# Shaping an antibody against bovine STARD5

The starting design is an antibody Fv that sits across the N-terminal helix and nearby loops of bovine StAR-related lipid transfer protein 5 (STARD5).

Target: MDLATAAQVSEAVAEKMLQYRRDKSGWKICREGNGVSVSWRPSVEFPGNLYKGEGIVNGTPEQVWDCVKPLAGTLRAQWDENVNSFEIIESLTDTLLFSRTTTPSAVMKLISPRDFVDLILVRTYEDGTISSNAANVEHPSCPPNPAYVRGFNHPCGCFCEPLPGEPNKTSLVTFFQTDLSGYLPQSVVDSFFPRSMAGFYANLEKAVKKFFG

Starting design: VH: QVQLQESGPGLVRPSQTLSLTCTVSGYSISSGYSWSWVRQPPGRGLEWIGYIYYSGSTTYNPSLKSRVTMLRDTSKNQFSLRLSSVTAADTAVYYCARLEVTLRGVVYFDYWGQGSLVTVSS VL: DIQMTQSPSSLSASVGDRVTITCRASQDISSYLNWYQQKPGKAPKLLIYRASSLQSGVPSRFSGSGSGTDFTFTISSLQPEDIATYYCQQSYSTPYTFGQGTKVEIK

Here is the predicted structure of the unmutated complex.
């Protein structure tokens, strides 16, 4: 996929992410605590749920971004228990790239390891917000691998936002709508994502302290 | 209902500039999609010329890039094609078309104009 | 540029026959291939996108398959209204390119 085609696709994904960020209605809280809320609504992209995580992280926007960025030099795989590996398959620009992510087994091995092939765009905004915007694509270098169940990320990512007047705190808003594929009980899927998102924020708080504290 | 309509001269002399306009109704060309030109020489296959993105950026077929300019007039909801230094090889039916981009990386032409034959002849 | 080669260039079949058209890409394009129908004097119409997905409003007798470099378009039971030229088109990379077309006629 050339730069022109990938730019169009990734711009469409990023615009959808902005729509999710701006839409204040229709969200139902499914998990709340420790300064983090996880909300959901039905996905319009697939027969599953769109999840939103919201939390304030103790760290500058740059520190938080270094921990979560889906780019070269990320710290993400060192601390995120849901990321076994993150591999850049092809970079079109410093902020537009193809990746393959693998996940460990989860929920007492009820969820076997998955891999995800995504097109990723990083945007910077005038207020200092940085967003990651990802969605499933195919890539000739990443055919299906029988060691993994191929998962599908519908538009997902995060908004890493400065807080006015609070330079050492960051608002992190996350969106996930992931088709894990395979034959999984819906109740397992529906409990897994909110728990994992809450755990992500807890582990991120620890990671920021570890790497920058 | 989205509709696209080509307009412009049906005859152009060699070495001159071919100029076509696509008028779009039912959707604002600055609100989404890419807006494309595709041509088909008589009895031949289809050739993509280029598109203009809804934000205004352009991408052209490298085989034609040195001779192609695409512009838009958002106040008239129109986009245009200029192809300079034409030869008989540029004789074709010219289509304007909307390029859909899905969130799954798929790109296709979903709405087309009826086509306009442009003959390059002295 | 990615070249798309269709086969055959033309075919004749009877109503009710199964019709198969192939398309080969000069490089791996994953499943980023579309199929269009063009009736005489008309603009092309999208039938299949992403190798196998049927566009809304297209009859189920049309189908597509394949990935990588080799793709197949099938009409399960040819109808009189299916007389047209059919084009594959890769959407993997610009310039977006079309096959040379396959003309389908009724015997």
């Amino acid at each position: 996929m050339d730069l022109a085609t990938a730019a169009q696709v990734s711009e469409a994904v990023a615009e959808k992410m902005l729509q999710y960020r701006r839409d204040k209605s229709g969200w139902k809280i499914c998990r709340e605590g420790n300064g983090v809320s996880v909300s959901w609504r039905p996905s319009v992209e697939f027969p599953g749920n769109l999840y939103k995580g919201e939390g304030i992280v103790n760290g500058t926007p740059e520190q938080v971004w270094d921990c979560v960025k889906p780019l070269a030099g990320t710290l993400r795989a060192q601390w995120d228990e849901n990321v076994n590996s993150f591999e850049i398959i092809e970079s079109l620009t410093d902020t537009l790239l193809f990746s393959r992510t693998t996940t460990p087994s989860a929920v007492m091995k009820l969820i076997s390891p998955r891999d995800f092939v995504d097109l990723i765009l990083v945007r910077t905004y005038e207020d200092g917000t940085i967003s990651s915007n990802a969605a499933n694509v195919e890539h000739p270098s990443c055919p299906p691998n029988p060691a993994y169940v191929r998962g599908f990320n519908h538009p997902c990512g995060c908004f890493c936002e400065p807080l006015p007047g609070e330079p050492n705190k960051t608002s992190l808003v996350t969106f996930f709508q992931t088709d894990l594929s395979g034959y999984l009980p819906q109740s397992v899927v529906d409990s897994f994502f909110p728990r994992s998102m809450a755990g992500f924020y807890a582990n991120l708080e620890k990671a920021v302290k570890k790497f920058f504290g | 209902q989205v509709q696209l309509q080509e307009s412009g001269p049906g005859l152009v002399r060699p070495s001159q500039t071919l100029s076509l306009t696509c008028t779009v109704s039912g959707y604002s060309i600055s609100s989404g999609y890419s807006w494309s030109w595709v041509r088909q020489p008589p009895g031949r296959g289809l050739e993509w010329i280029g598109y203009i993105y809804y934000s205004g950026s352009t991408t052209y077929n490298p085989s034609l890039k040195s001779r192609v300019t695409m512009l838009r007039d958002t106040s008239k909801n129109q986009f245009s094609l200029r192809l300079s230094s034409v030869t008989a090889a540029d004789t074709a039916v010219y289509y304007c078309a909307r390029l859909e981009v899905t969130l799954r990386g798929v790109v296709y032409f979903d709405y087309w104009g009826q086509g306009s034959l442009v003959t390059v002849s002295s | 540029d990615i070249q798309m080669t269709q086969s055959p260039s033309s075919l004749s079949a009877s109503v009710g026959d199964r019709v198969t058209i192939t398309c080969r890409a000069s490089q791996d394009i994953s499943s980023y291939l579309n199929w269009y129908q063009q009736k005489p004097g008309k603009a092309p119409k999208l039938l299949i996108y992403r190798a196998s997905s049927l566009q809304s409003g297209v009859p189920s007798r049309f189908s597509g398959s394949g990935s990588g470099t080799d793709f197949t378009f099938t009409i399960s039971s040819l109808q009189p209204e299916d007389i047209a030229t059919y084009y594959c088109q890769q959407s993997y990379s610009t310039p977006y390119t079309f096959g040379q077309g396959t003309k389908v006629e009724i015997k």

Numbering is sequential along each chain. H: and L: mark heavy and light chain residues, and target residues have no prefix.

On the helix, H:S34 and H:Y51 hydrogen-bond to Q8, while H:V101 and H:L103 supply nonpolar contact. The light chain holds the tip at M1 and D2 and surrounds E138, which forms a salt bridge with L:R50. Every structure and verdict on binding here comes from computation, not measurement.

## 1. H:106 and L:96

Q: What follows from V to T at position H:106 and Y to W at position L:96? The valine has no stable contact, and the tyrosine hydrogen-bonds to T5.

A: The pair is predicted to be severely damaging. L:W96 keeps that bond and H:T106 grazes V9, but H:Y51 loses its bond to Q8. The larger ring may crowd this spot, though neither change is isolated.

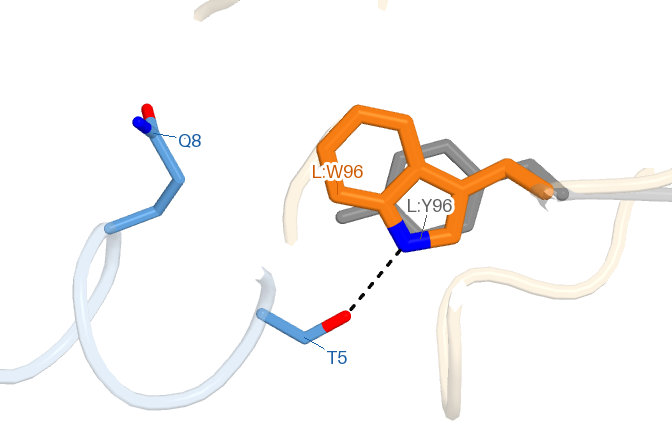
Y to W at position L:96 near T5 and Q8, with the old side chain gray, the new one orange and target residues blue. Here and below, any dashes link polar atoms that lie close in one sampled model; some don't hold up in repeat predictions, and the text doesn't count them.

## 2. H:103 and H:106

Q: H:L103 rests against A12, V13, K16 and P155. What if L to M at position H:103 accompanies V to T at position H:106?

A: This mutant is predicted to be tolerated, and the start remains the running best. Methionine covers the same residues, plausibly because it is similarly hydrophobic, although the L:R50 salt bridge disappears.

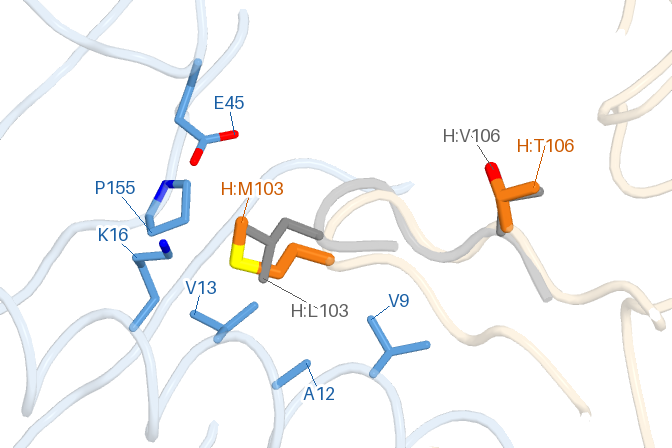
L to M at position H:103 and V to T at position H:106, with A12, V13, K16 and P155.

## 3. L:50, L:92 and L:96

Q: How about R to K at position L:50, Y to W at position L:92 and Y to D at position L:96? The arginine pairs with E138, L:Y92 meets M1 and P140, and L:Y96 bonds to T5.

A: Together they are predicted to be severely damaging. No reliable binding arrangement emerges, so contacts cannot identify the cause.

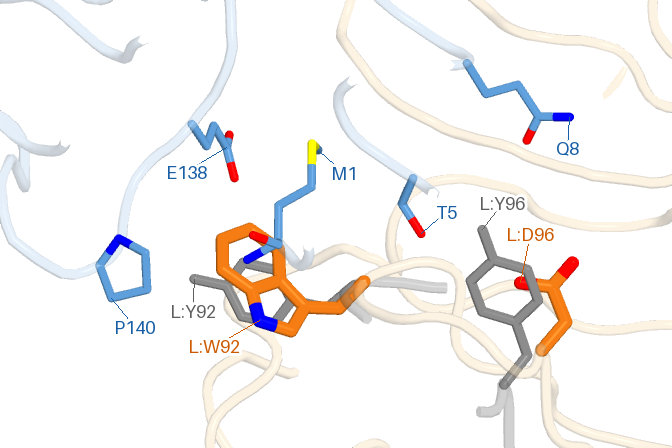
Y to W at position L:92 and Y to D at position L:96, with M1, T5 and P140.

## 4. H:102, H:104 and H:106

Q: What comes of T to P at position H:102, R to Y at position H:104 and V to T at position H:106? H:T102 grazes V9, H:R104 skims E45, N136 and H154, and H:V106 has no lasting partner.

A: Predicted to be advantageous, this mutant becomes the running best. H:Y104 lies against A135, N136, F152, H154 and P155 and hydrogen-bonds to H154, while the other new residues make little contact. An aromatic side chain probably suits this ring-rich patch, though the gain belongs to the combination.

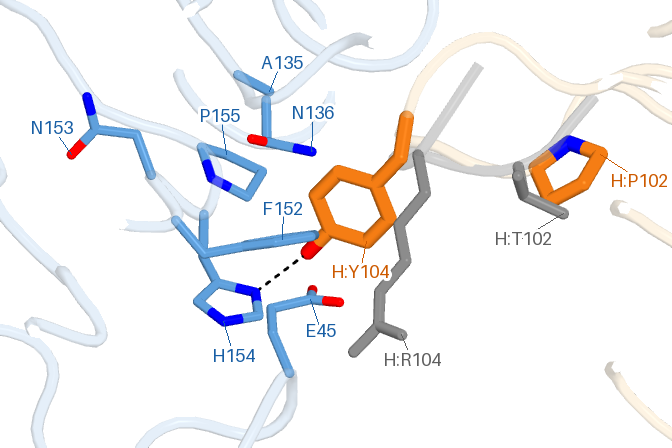
R to Y at position H:104 and T to P at position H:102, with F152, H154 and P155.

## 5. H:51, H:104, H:106 and L:31

Q: What about Y to T at position H:51, Y to V at position H:104, T to F at position H:106 and S to K at position L:31? The old residues respectively bond to Q8, cover the H154 patch, brush V9 and bond to E138.

A: The set is predicted to be highly damaging, and the antibody cannot be placed with confidence. Removing several hydrogen-bonding side chains at once may be responsible.

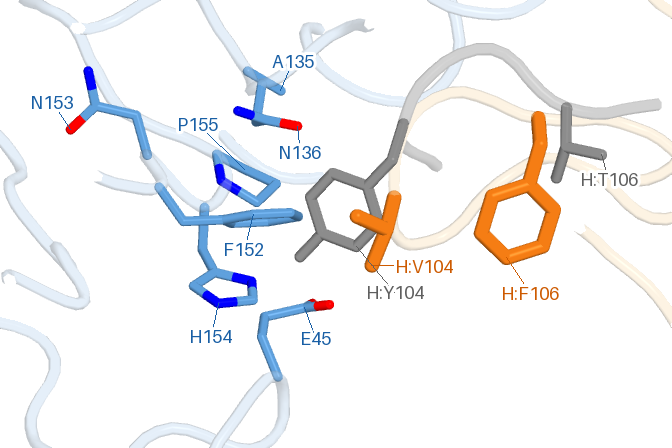
Y to V at position H:104 and T to F at position H:106, with F152, H154 and P155.

## 6. H:102 and H:105

Q: H:P102 has no stable contact, and H:G105 skims M1, V9, N136 and V137. What do P to T at position H:102 and G to A at position H:105 do?

A: They are predicted to be tolerated, but are not kept. The added methyl meets V9 while H:Y104 loses its packing with N136, perhaps an even trade.

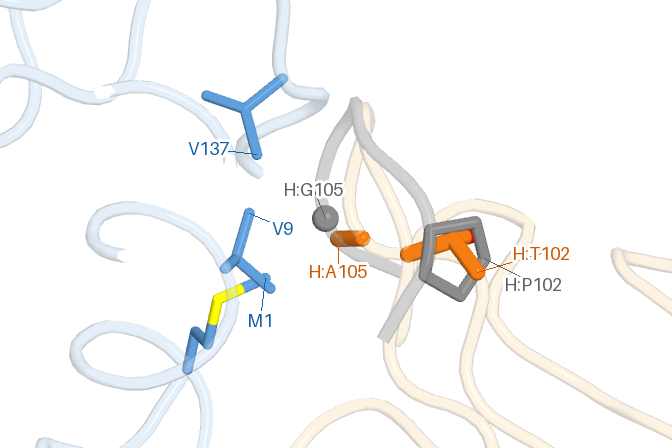
G to A at position H:105 and P to T at position H:102, with M1, V9 and V137.

## 7. H:55, H:102, L:55 and L:92

Q: What happens with S to R at position H:55, P to T at position H:102, Q to E at position L:55 and Y to W at position L:92? Only the tyrosine has steady contacts, touching P140 and M1 and bonding to the M1 backbone.

A: The combination is predicted to be advantageous and is carried forward. L:W92 additionally reaches H139 and bonds to M1 backbone to backbone, while H:R55 brushes E11 and L:S93 releases D2. The broader ring may help, but its share is unknown.

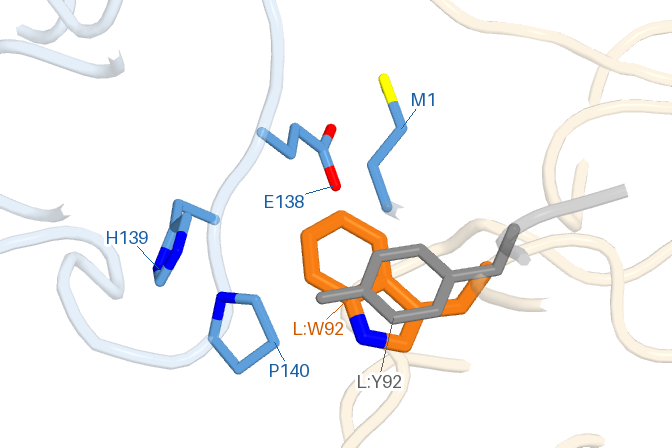
Y to W at position L:92, with M1, H139 and P140.

## 8. H:100, H:102 and L:92

Q: How do E to Q at position H:100, T to V at position H:102 and W to Y at position L:92 fare? The heavy chain pair makes little contact, while the tryptophan covers M1, H139 and P140.

A: The mutant is predicted to be tolerated, leaving the running best in place. Packing on H139 and the E138 salt bridge vanish, but L:S93 regains D2, which may compensate.

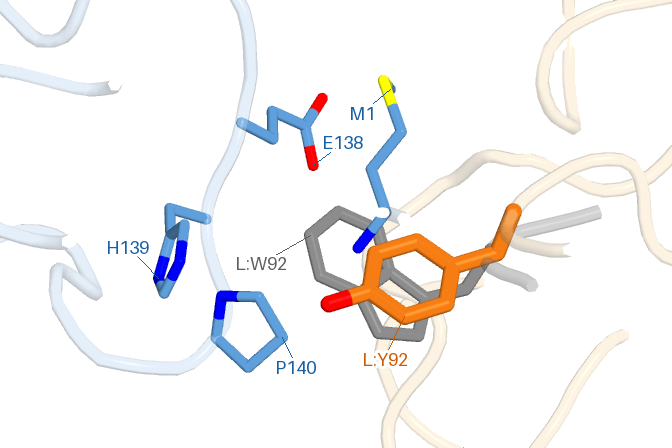
W to Y at position L:92, with M1, H139 and P140.

## 9. L:94

Q: L:T94 both hydrogen-bonds to D2 and nestles against it. What does T to S at position L:94 do?

A: This change is predicted to be damaging and is dropped. Serine keeps the hydrogen bonds but loses the packing, suggesting that threonine's methyl group matters to the fit.

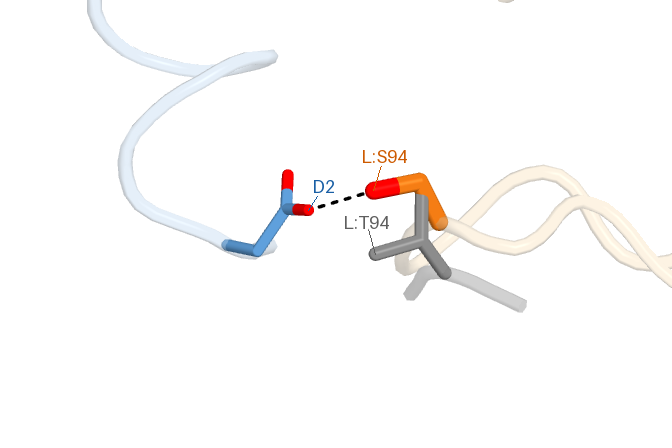
T to S at position L:94, beside D2.

## 10. H:54

Q: H:Y54 has no lasting contact with the target. What follows from Y to H at position H:54?

A: Histidine is predicted to be tolerated, without being adopted. It finds no partner either, which probably explains the indifference.

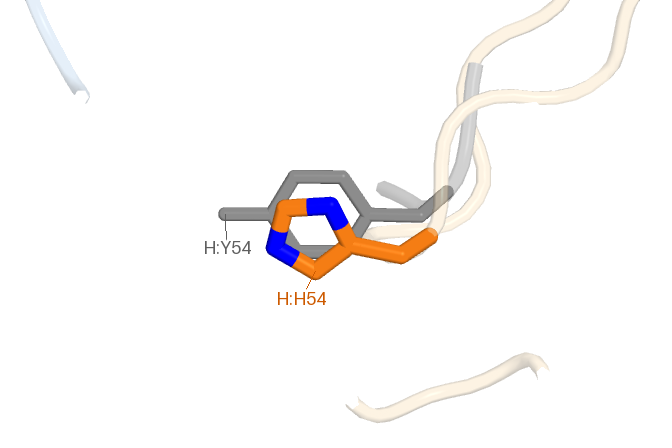
Y to H at position H:54, with no target residue close enough to draw.

## 11. H:103

Q: H:L103 now touches A12, V13 and K16. What does L to M at position H:103 do alone?

A: Here it is predicted to be advantageous, giving a new running best. Methionine rests on K16 and P155. Elsewhere H:R55 settles against E11, H:V101 meets T5 and L:S93 bonds to D2, although the L:R50 salt bridge is lost. The flexible side chain may let the antibody seat differently, but the level result of mutant 2 suggests that any benefit depends on its surroundings.

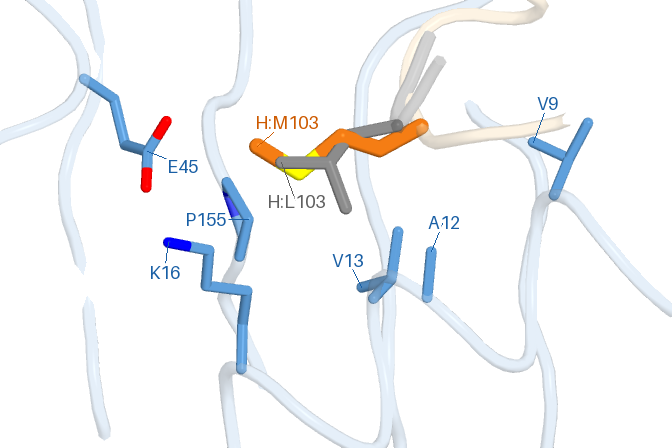
L to M at position H:103, with A12, V13, K16 and P155.

## 12. H:53 and L:93

Q: What about Y to D at position H:53 and S to Y at position L:93? H:Y53 leans on Q8 and bonds to E11, and L:S93 bonds to the D2 backbone.

A: This pair is predicted to be severely damaging. H:D53 only grazes Q8, L:Y93 touches M1 and D2 without the bond, and H:R55 loses a salt bridge to E11. Repulsion between aspartate and E11 is plausible, but either change could contribute.

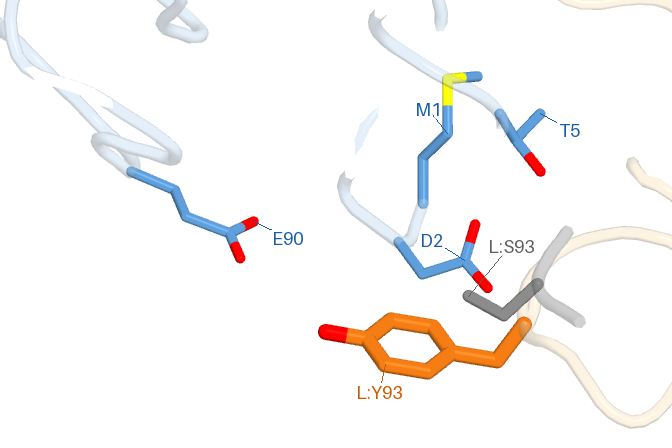
S to Y at position L:93, with M1, D2 and T5.

## 13. H:100, L:91 and L:92

Q: What results from E to T at position H:100, S to T at position L:91 and W to Y at position L:92? H:E100 lacks steady contact, L:S91 skims T5, and L:W92 covers M1, H139 and P140.

A: Predicted to be tolerated, these changes leave the running best as it is. Neither threonine engages the target, and L:Y92 exchanges H139 for a bond to the M1 backbone, possibly breaking even.

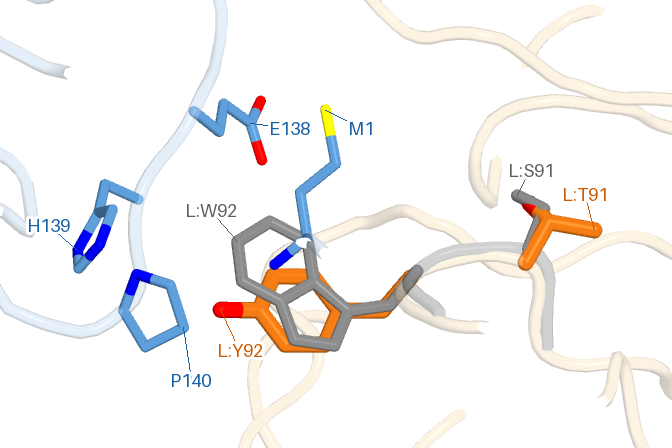
W to Y at position L:92 and S to T at position L:91, with M1, H139 and P140.

## 14. H:99, H:103 and L:92

Q: How do L to F at position H:99, M to L at position H:103 and W to Y at position L:92 fare? H:L99 has no regular partner, H:M103 touches K16 and P155, and L:W92 spans M1, H139 and P140.

A: The mutant is predicted to be damaging. H:F99 brushes Q8, H:L103 adds A12 and V13, L:Y92 loses H139, and H:V101 shifts from T5 to V9. These contacts offer no clear explanation, though losing methionine may contribute, given mutant 11.

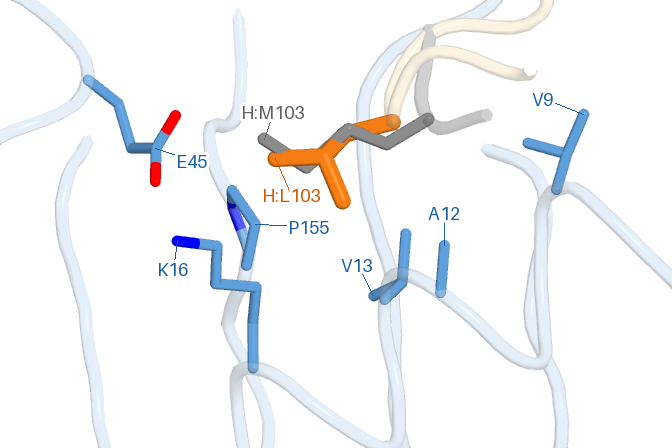
M to L at position H:103, with A12, V13, K16 and P155.

## What the target wants

The overall best is mutant 11, predicted to bind far better than the start. It carries H:R55, H:M103, H:Y104, H:T106, L:E55 and L:W92.

Final design: VH: QVQLQESGPGLVRPSQTLSLTCTVSGYSISSGYSWSWVRQPPGRGLEWIGYIYYRGSTTYNPSLKSRVTMLRDTSKNQFSLRLSSVTAADTAVYYCARLEVTMYGTVYFDYWGQGSLVTVSS VL: DIQMTQSPSSLSASVGDRVTITCRASQDISSYLNWYQQKPGKAPKLLIYRASSLESGVPSRFSGSGSGTDFTFTISSLQPEDIATYYCQQSWSTPYTFGQGTKVEIK

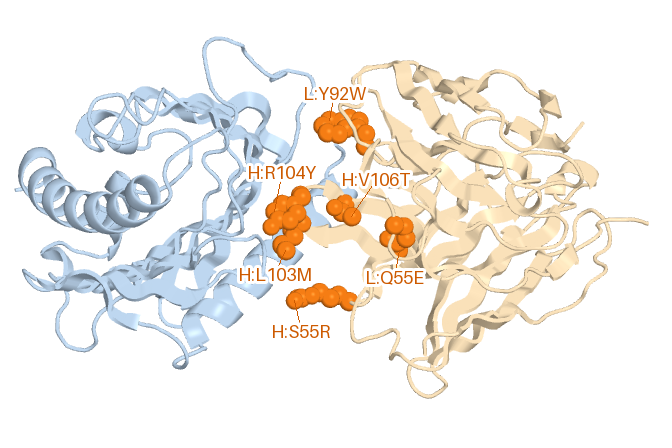
The final complex, with the target pale blue, the binder pale orange and side chains that differ from the start as orange spheres.

In the heavy chain, the predictions favor tyrosine at H:104 against the H154 patch and, in this setting, flexible, hydrophobic methionine at H:103. They also favor designs with hydrogen-bonding partners for Q8 at H:34 and H:51, and with H:Y53 and positively charged H:R55 facing E11.

In the light chain, they favor threonine at L:94 against D2, either tryptophan or tyrosine at L:92, and retained hydrogen bonds from L:S31 and L:Y32 to E138 and from L:Y96 to T5. The L:R50 salt bridge appears dispensable.

The predictions discourage trimming L:94 to serine. On the less certain evidence of combined changes, they also discourage replacing L:Y96, shrinking H:Y51 or H:Y104, enlarging L:S93 or placing an acid near E11.